# Fitting a nanobody to a HIT domain-containing protein

How can one binder satisfy both oily side chains and polar backbone? This site on a HIT domain-containing protein mixes helices, strands and loops. Covering its nonpolar groups is generally favorable, but any polar group taken out of water needs a new hydrogen-bond partner.

Target sequence: MENLWAPWRMNYIKSDKTKECIFCTGPQANDDMGRKLLFRGEFSFVIINIYPYSNGHLMVSPYRHLSCLTDLSPEELAEIGLLTQKSMKILRDSYHPDGFNIGYNIGKSGGAGFEEHIHCHIVPRWTGDTNFMPVLADTKVHPEHIEATFQRLYPVFQELKI

Starting nanobody (VHH): QVQLVESGGGLVQPGGSLRLSCVASGFTFSDFAYGAMGWFRQAPGKEREGLSVISLGSSGTTSYSDSVKGRFTISRDNAKNTVYLQMNSLKPEDTAVYYCVALLERNFSIYKYWGQGTQVTVSS

Predicted complex (target, then binder):
Amino acid sequence: MENLWAPWRMNYIKSDKTKECIFCTGPQANDDMGRKLLFRGEFSFVIINIYPYSNGHLMVSPYRHLSCLTDLSPEELAEIGLLTQKSMKILRDSYHPDGFNIGYNIGKSGGAGFEEHIHCHIVPRWTGDTNFMPVLADTKVHPEHIEATFQRLYPVFQELKI
Amino acid sequence: QVQLVESGGGLVQPGGSLRLSCVASGFTFSDFAYGAMGWFRQAPGKEREGLSVISLGSSGTTSYSDSVKGRFTISRDNAKNTVYLQMNSLKPEDTAVYYCVALLERNFSIYKYWGQGTQVTVSS
Repeated sequence: MENLWAPWRMNYIKSDKTKECIFCTGPQANDDMGRKLLFRGEFSFVIINIYPYSNGHLMVSPYRHLSCLTDLSPEELAEIGLLTQKSMKILRDSYHPDGFNIGYNIGKSGGAGFEEHIHCHIVPRWTGDTNFMPVLADTKVHPEHIEATFQRLYPVFQELKI
Repeated sequence: QVQLVESGGGLVQPGGSLRLSCVASGFTFSDFAYGAMGWFRQAPGKEREGLSVISLGSSGTTSYSDSVKGRFTISRDNAKNTVYLQMNSLKPEDTAVYYCVALLERNFSIYKYWGQGTQVTVSS
């Protein structure tokens, strides 16, 4: 269960800040369930996208607040690549997707809106996942609840060795 | 533009009850399942104190500070886009300005919004 009274939340509420980057502060929050953080590497980390395109939509992000791929150090770039690889293997075993979309949205023209803190998206895909899946009467097809995604993936990521 | 408007404050005798309301506009609770709403208060000469928080997700998970647990109850009504604080067994120490706060996550950032506050005075 998410800790709504976590120190990071209280500290932010009391501060003068009006906006807080989730990639800058998530790893420092000491609240992995609340921030949906799956794994901490040396230069980068893996986090669940709480507004996912598909089940198991993950993001790999450096700790540093950088906006472009060209700003990454060789160590950051290498570790992001490794964590992306490891995350794909975990997602394949956990969700059995038909494929993946993997990549970055860089600059305003690279995707919807400007993403100030660079992150690599990992999006599992299934054949026909746009409109192919049947929908029960009076219900909509909904992504897996993010809490369920966290409970499924967190233990697996805790055993990860890189 | 996000706005939070508190109401329901006033003068009450020790042991009495009040119900505060915070009406939100500029966003809809159901659109921010991973957001939260909360109540803070500030007594004269004291720091702002957190009282209670409620998640905007379907579970509606709540949490309370030790100073008010058992006496105060947070709730929300999505249809009215409103969060409430039921305050029972009020004490003079509860005299303060009460503020509503919203934490909304969007575009990979967490945004914070405050209401203007409503005065609660507990005295005989």

Every structure and every change in binding described here is computed, and none is measured. Numbering runs sequentially along each chain and follows no antibody scheme. All replacements are in the binder, and each mutant is built on and compared with the best design so far.

## Mutant 1

Q: What follows from Y to I at position 34 and S to D at position 109?

A: The mutant underperforms in silico and is set aside. In CDR1, Y34 rests against target I50 and I146, while S109 in CDR3 meets target K19. The mutant docks differently, with I34 against target R125 and D109 grazing target A6. Neither replacement can be blamed alone.

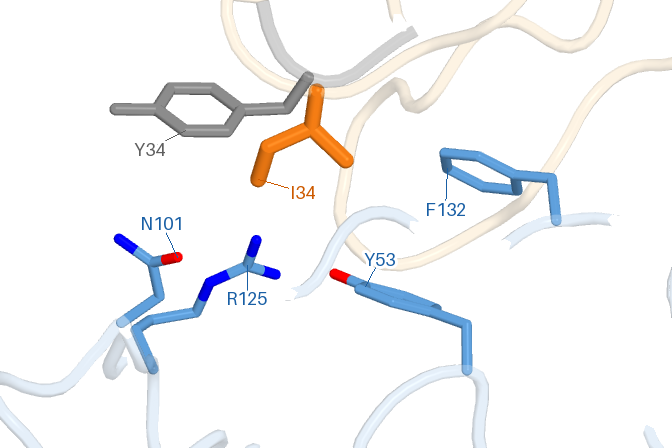
Y to I at position 34, with the old binder overlaid on the new pose, shows the old side chain gray, the new orange, and target Y53, N101, R125 and F132 blue. Only one of the repeated predictions is pictured each time, with dashes for its possible hydrogen bonds; a bond that most other predictions lack is treated as absent in the text.

## Mutant 2

Q: What about I to L at position 54, I to L at position 110 and Y to R at position 111?

A: Together they are predicted to diminish binding greatly. I54 in CDR2 only brushes target L4, but in CDR3, I110 nestles against target W8, Y12 and I22, and Y111 against K19. The mutant has no reliable placement. Leucine's different branching may fit poorly, or arginine may repel that lysine.

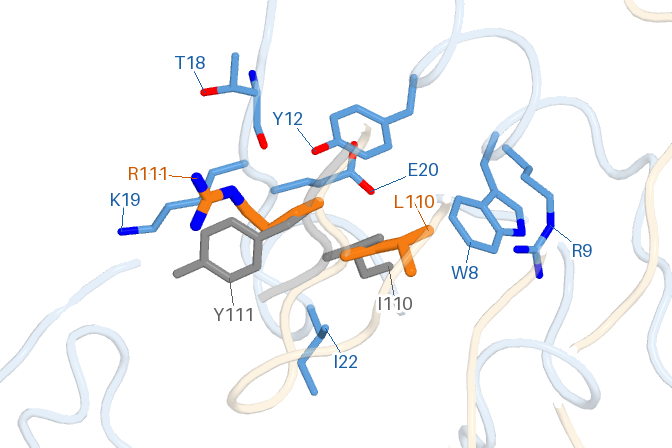
I to L at position 110 and Y to R at position 111 are overlaid on the earlier pose near target W8, Y12 and K19.

## Mutant 3

Q: How do E to D at position 105 and Y to T at position 111 fare?

A: The modelled interaction gets much weaker. E105 in CDR3 lies against target I22 and I50, and Y111 against target K19. Both replacements shorten the side chain, perhaps leaving those partners out of reach, though no dependable structure emerges to check.

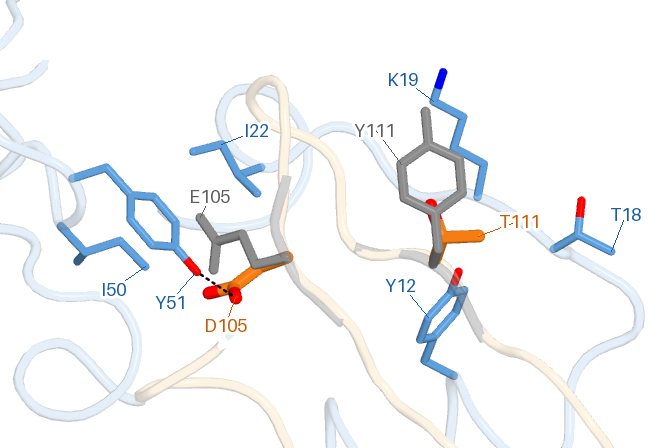
E to D at position 105 and Y to T at position 111 appear with target K19, I22 and I50.

## Mutant 4

Q: What does S to L at position 55 do?

A: By the model, binding becomes far less likely. This small CDR2 serine sits against target L4. With leucine the binder finds no convincing fit, which suggests too little room for the extra bulk.

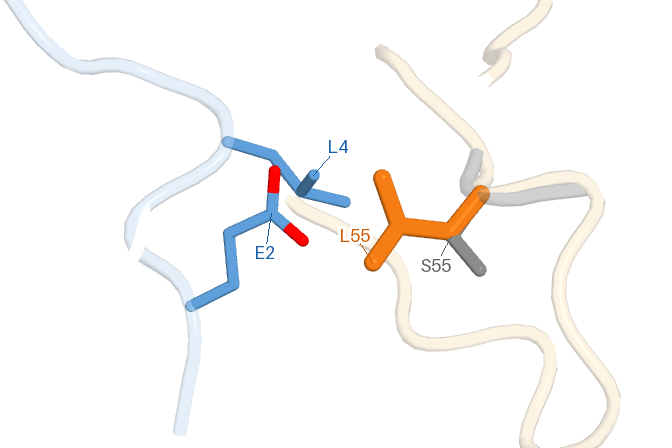
S to L at position 55 is overlaid on the earlier pose near target E2 and L4.

## Mutant 5

Q: And K to R at position 112?

A: It underperforms badly in silico. The side chain of this CDR3 lysine hydrogen-bonds to the backbone of target Y12, I13, S15 and K17, around a helix end. Arginine keeps the charge but yields no trustworthy pose. Its broad, flat tip probably cannot replace a compact ammonium group among those carbonyls.

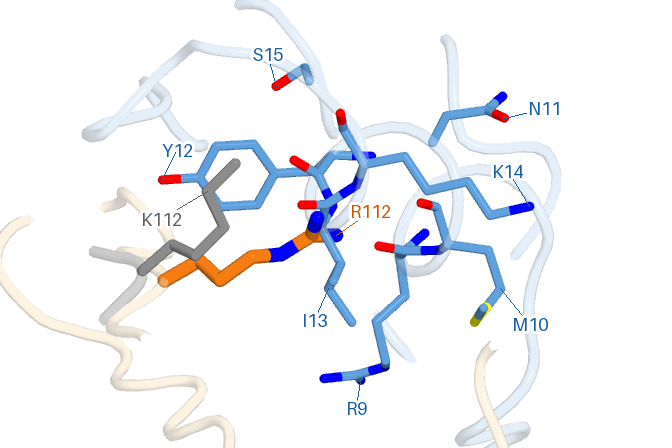
K to R at position 112 is overlaid on the earlier pose near target Y12, I13 and S15.

## Mutant 6

Q: What comes of I to M at position 54 with F to L at position 108?

A: A large loss of binding is predicted, and the docking becomes uncertain. I54 hardly reaches the target, whereas F108 in CDR3 fits among target I22, F23, M59, E115 and H119. Losing that ring is the likelier cause, although the pair does not isolate it.

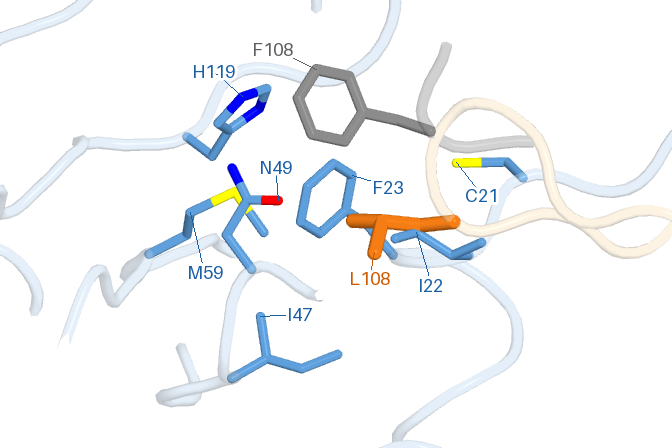
F to L at position 108 is overlaid on the earlier pose near target I22, F23, M59 and H119.

## Mutant 7

Q: Suppose we combine Y to I at position 34 with V to Y at position 53?

A: The modelled interaction gets weaker, so the starting design still stands. V53 in CDR2 contacts target L4 and W5, but tyrosine only skims W5. The binder shifts, and position 34 keeps target I50 while trading I146 for R35 and K36. A new salt bridge from binder E47 to target K14 apparently does not compensate.

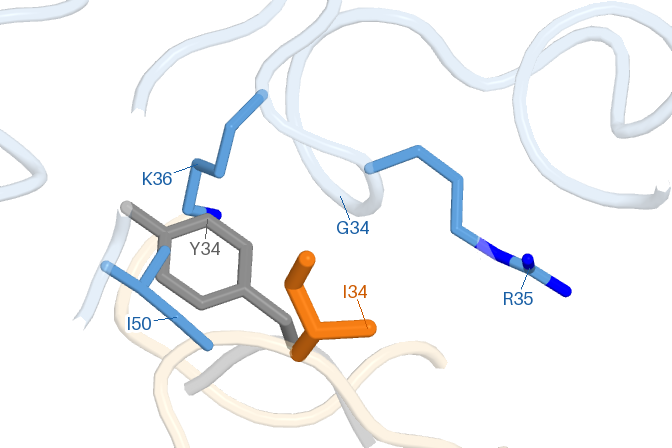
Y to I at position 34 appears near target R35, K36 and I50, with the old binder overlaid on the new pose.

## Mutant 8

Q: What is the effect of F to Y at position 108?

A: This mutant outperforms in silico and becomes the best design so far. Tyrosine keeps the backbone hydrogen bond to target I22 and the packing against I22, F23, M59 and H119. Its hydroxyl shows no new hydrogen bond, so the contacts leave the gain unexplained.

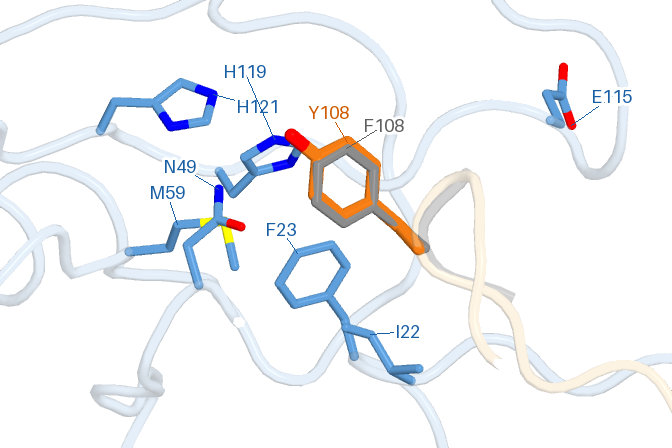
F to Y at position 108 appears among target I22, F23, M59 and H119.

## Mutant 9

Q: How does K to L at position 112 fare?

A: It is predicted to diminish binding sharply. Leucine has neither the charge nor the donors that lysine offers the target backbone between Y12 and K17, which may be why no clear binding mode remains.

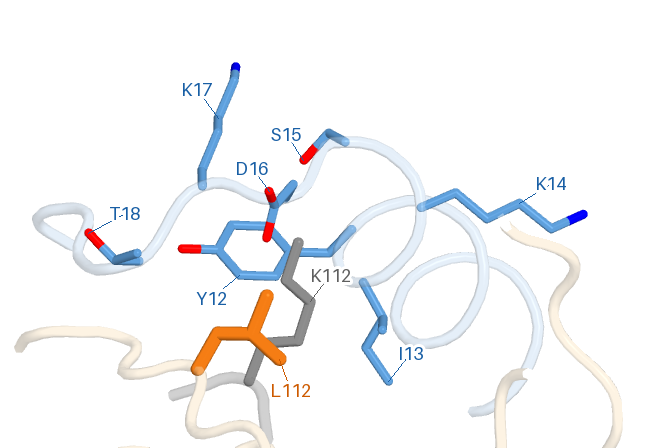
K to L at position 112 appears beside target Y12 through T18.

## Mutant 10

Q: What happens with T to F at position 62?

A: Predicted binding is essentially unchanged, and threonine stays. T62 in CDR2 has no lasting target contact, and phenylalanine merely grazes target L4. New contacts from binder A33 and Y34 around target V141 bring no evident benefit.

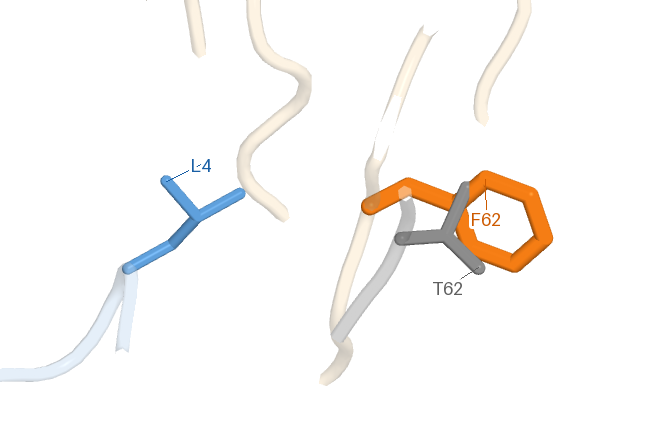
T to F at position 62 appears near target L4.

## Mutant 11

Q: What about F to Y at position 32 with Y to I at position 34?

A: This mutant is far less likely to bind, by the model. Position 32 loses its faint touch on target Y51. I34 bonds to Y51 through its backbone, but gives up tyrosine's packing against target I50 and I146 and its hydrogen bond to the I146 backbone. Binder I110 also loses target W8. Tyrosine's reach at 34 probably matters, though it is not tested alone.

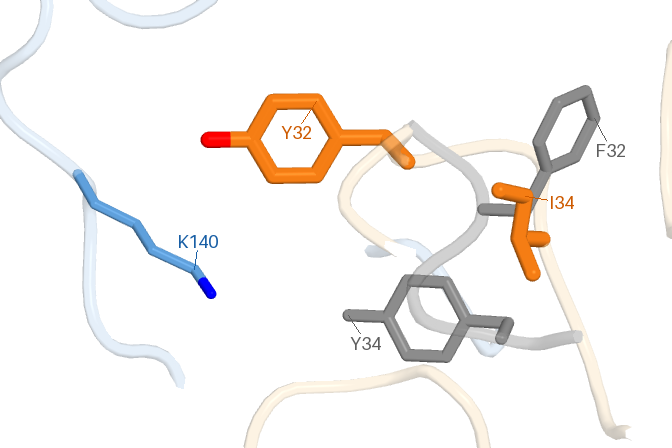
Y to I at position 34 and F to Y at position 32 appear with target K140, the old binder overlaid on the new pose.

## Mutant 12

Q: Where do Y to V at position 34, I to Y at position 110 and Y to T at position 111 lead?

A: The modelled interaction gets far weaker, with no settled pose. The smaller residues may forfeit contact with target I50, I146 and K19, while tyrosine at 110 may crowd target W8, Y12 and I22. These effects cannot be separated.

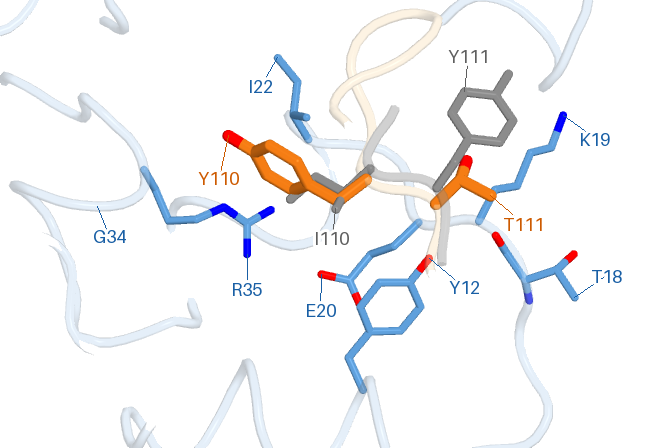
I to Y at position 110 and Y to T at position 111 are overlaid on the earlier pose near target Y12, K19 and I22.

## Mutant 13

Q: What do S to Y at position 30 and Y to H at position 108 do?

A: The pair underperforms in silico and is dropped. Position 30 in CDR1 has no stable target contact either way, and H108 keeps tyrosine's partners, so the contacts offer little explanation. A smaller, more polar ring may suit target I22, F23 and M59 less well.

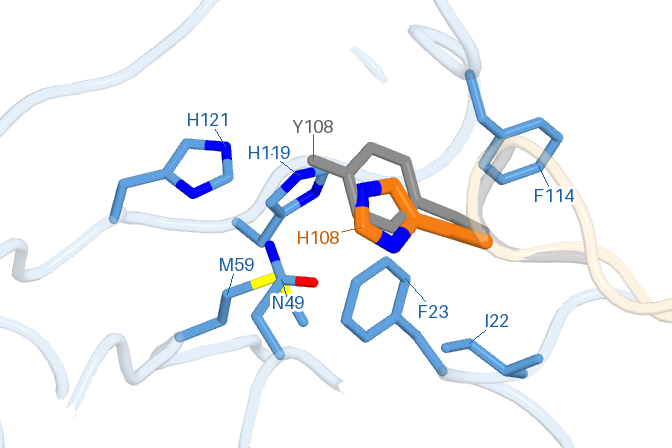
Y to H at position 108 appears among target I22, F23, M59 and H119.

## Mutant 14

Q: How about V to L at position 53 with Y to H at position 111?

A: They are predicted to boost binding, and both are carried forward. V53 contacts only target L4 in the preceding design, while leucine also reaches W5 and I13. H111 keeps tyrosine's contact with target K19. Fuller nonpolar packing is a plausible reason, but either replacement could contribute.

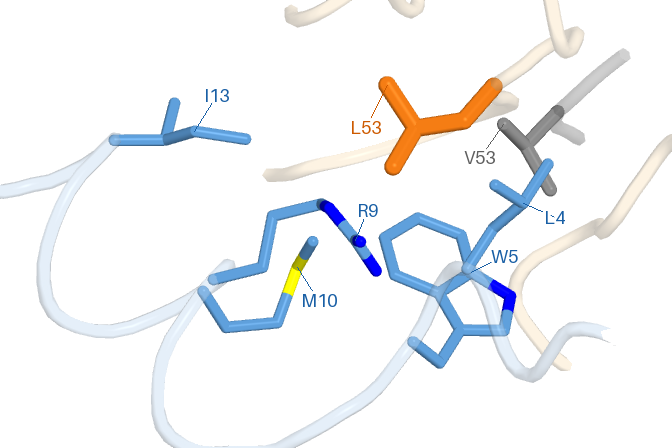
V to L at position 53 appears with target L4, W5 and I13.

## Mutant 15

Q: What results from S to F at position 109 and K to L at position 112?

A: By the model, binding is much less likely. F109 keeps target K19 and adds E20, C21 and E116. L112 still lies against target Y12 and I13, but lysine's side-chain hydrogen bonds vanish. In line with mutant 9, their loss probably outweighs the added packing.

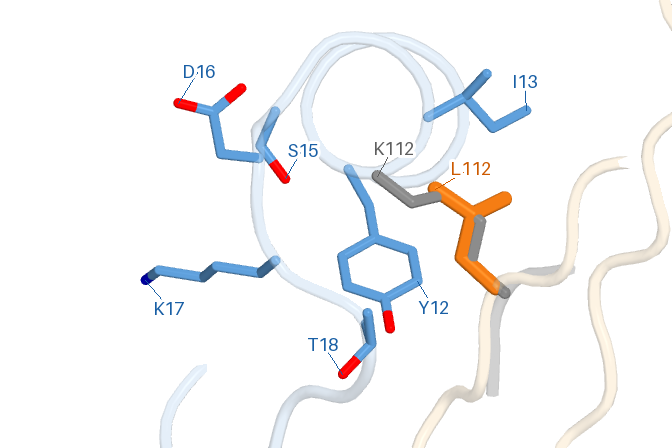
K to L at position 112 appears with target Y12, I13, S15 and K17.

## Mutant 16

Q: What of A to V at position 36, I to F at position 54 and Y to F at position 108?

A: The modelled interaction gets stronger, making this the best design so far. In CDR1, V36 reaches target R9, where alanine has no steady contact. F54 still only brushes target L4, and F108 keeps most of tyrosine's partners. Since mutant 8 favors tyrosine, the gain may come from V36, but none of the three is isolated here.

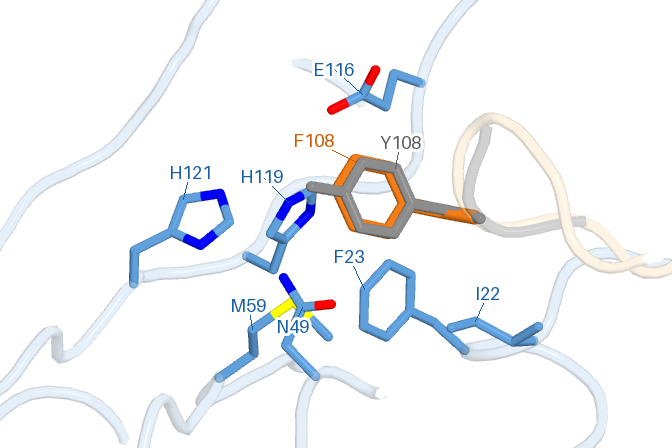
Y to F at position 108 appears among target I22, F23, M59 and H119.

## Mutant 17

Q: What does L to H at position 53 bring?

A: It underperforms by a wide margin in silico. The binder shifts, position 53 leaves target L4 and W5 for L136, and binder V36 loses target R9. Like the tyrosine in mutant 7, a polar ring seems ill suited to this oily patch.

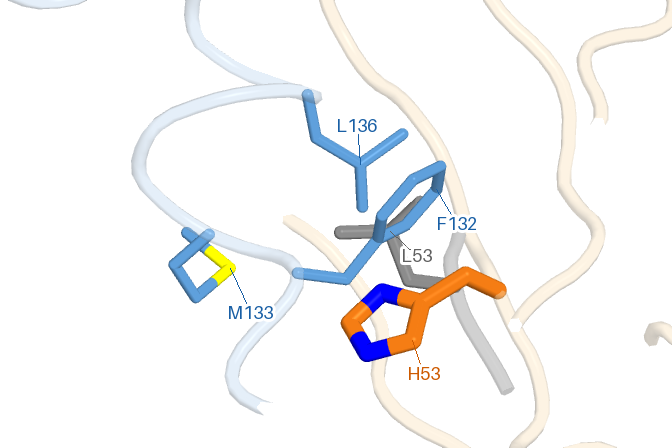
L to H at position 53 appears near target F132, M133 and L136, with the old binder overlaid on the new pose.

## Mutant 18

Q: How do S to E at position 109, I to P at position 110 and H to K at position 111 fare?

A: They are predicted to diminish binding severely, and no credible pose results. The I110 backbone hydrogen-bonds with target Y12 and E20, while both neighbors touch target K19. Proline lacks an amide hydrogen and could break that pairing, and the new lysine may repel K19.

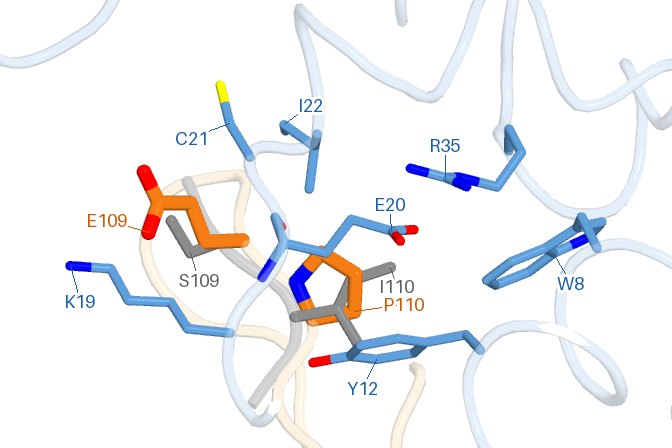
I to P at position 110 and S to E at position 109 are overlaid on the earlier pose near target Y12, K19 and E20.

## What this target wants

Mutant 16 is the best overall and far outperforms the start in silico. It carries V36, L53, F54 and H111, with position 108 back at phenylalanine.

Final sequence: QVQLVESGGGLVQPGGSLRLSCVASGFTFSDFAYGVMGWFRQAPGKEREGLSLFSLGSSGTTSYSDSVKGRFTISRDNAKNTVYLQMNSLKPEDTAVYYCVALLERNFSIHKYWGQGTQVTVSS

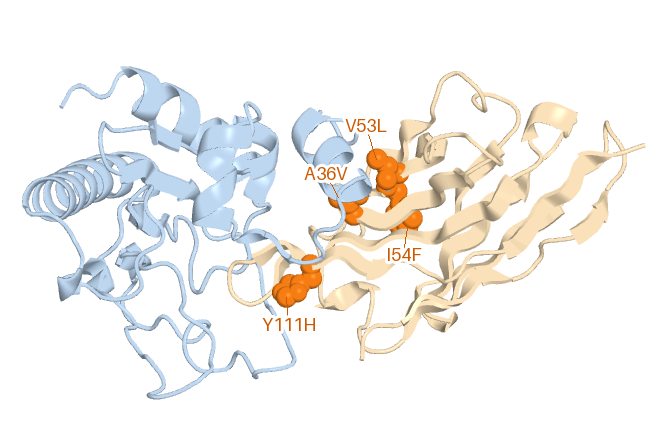
The whole complex shows the target pale blue, the binder pale orange, and side chains that differ from the start as orange spheres.

The predictions favor an interface carried by the binder's CDR3: lysine at 112 to bond with the backbone around the target's helix end, phenylalanine or tyrosine at 108 against target I22, F23 and M59, and probably isoleucine at 110 against target W8 and Y12. With less certainty, since the evidence comes from combined replacements, they favor leucine at 53 over target L4 and W5, valine at 36 beside target R9, and the reach of binder Y34 and E105.

They argue against arginine or leucine at 112, leucine's bulk at 55, a polar ring at 53 and, probably, proline at 110. In these models, neither keeping a charge nor adding contacts substitutes for a side chain whose shape and hydrogen bonds match the site.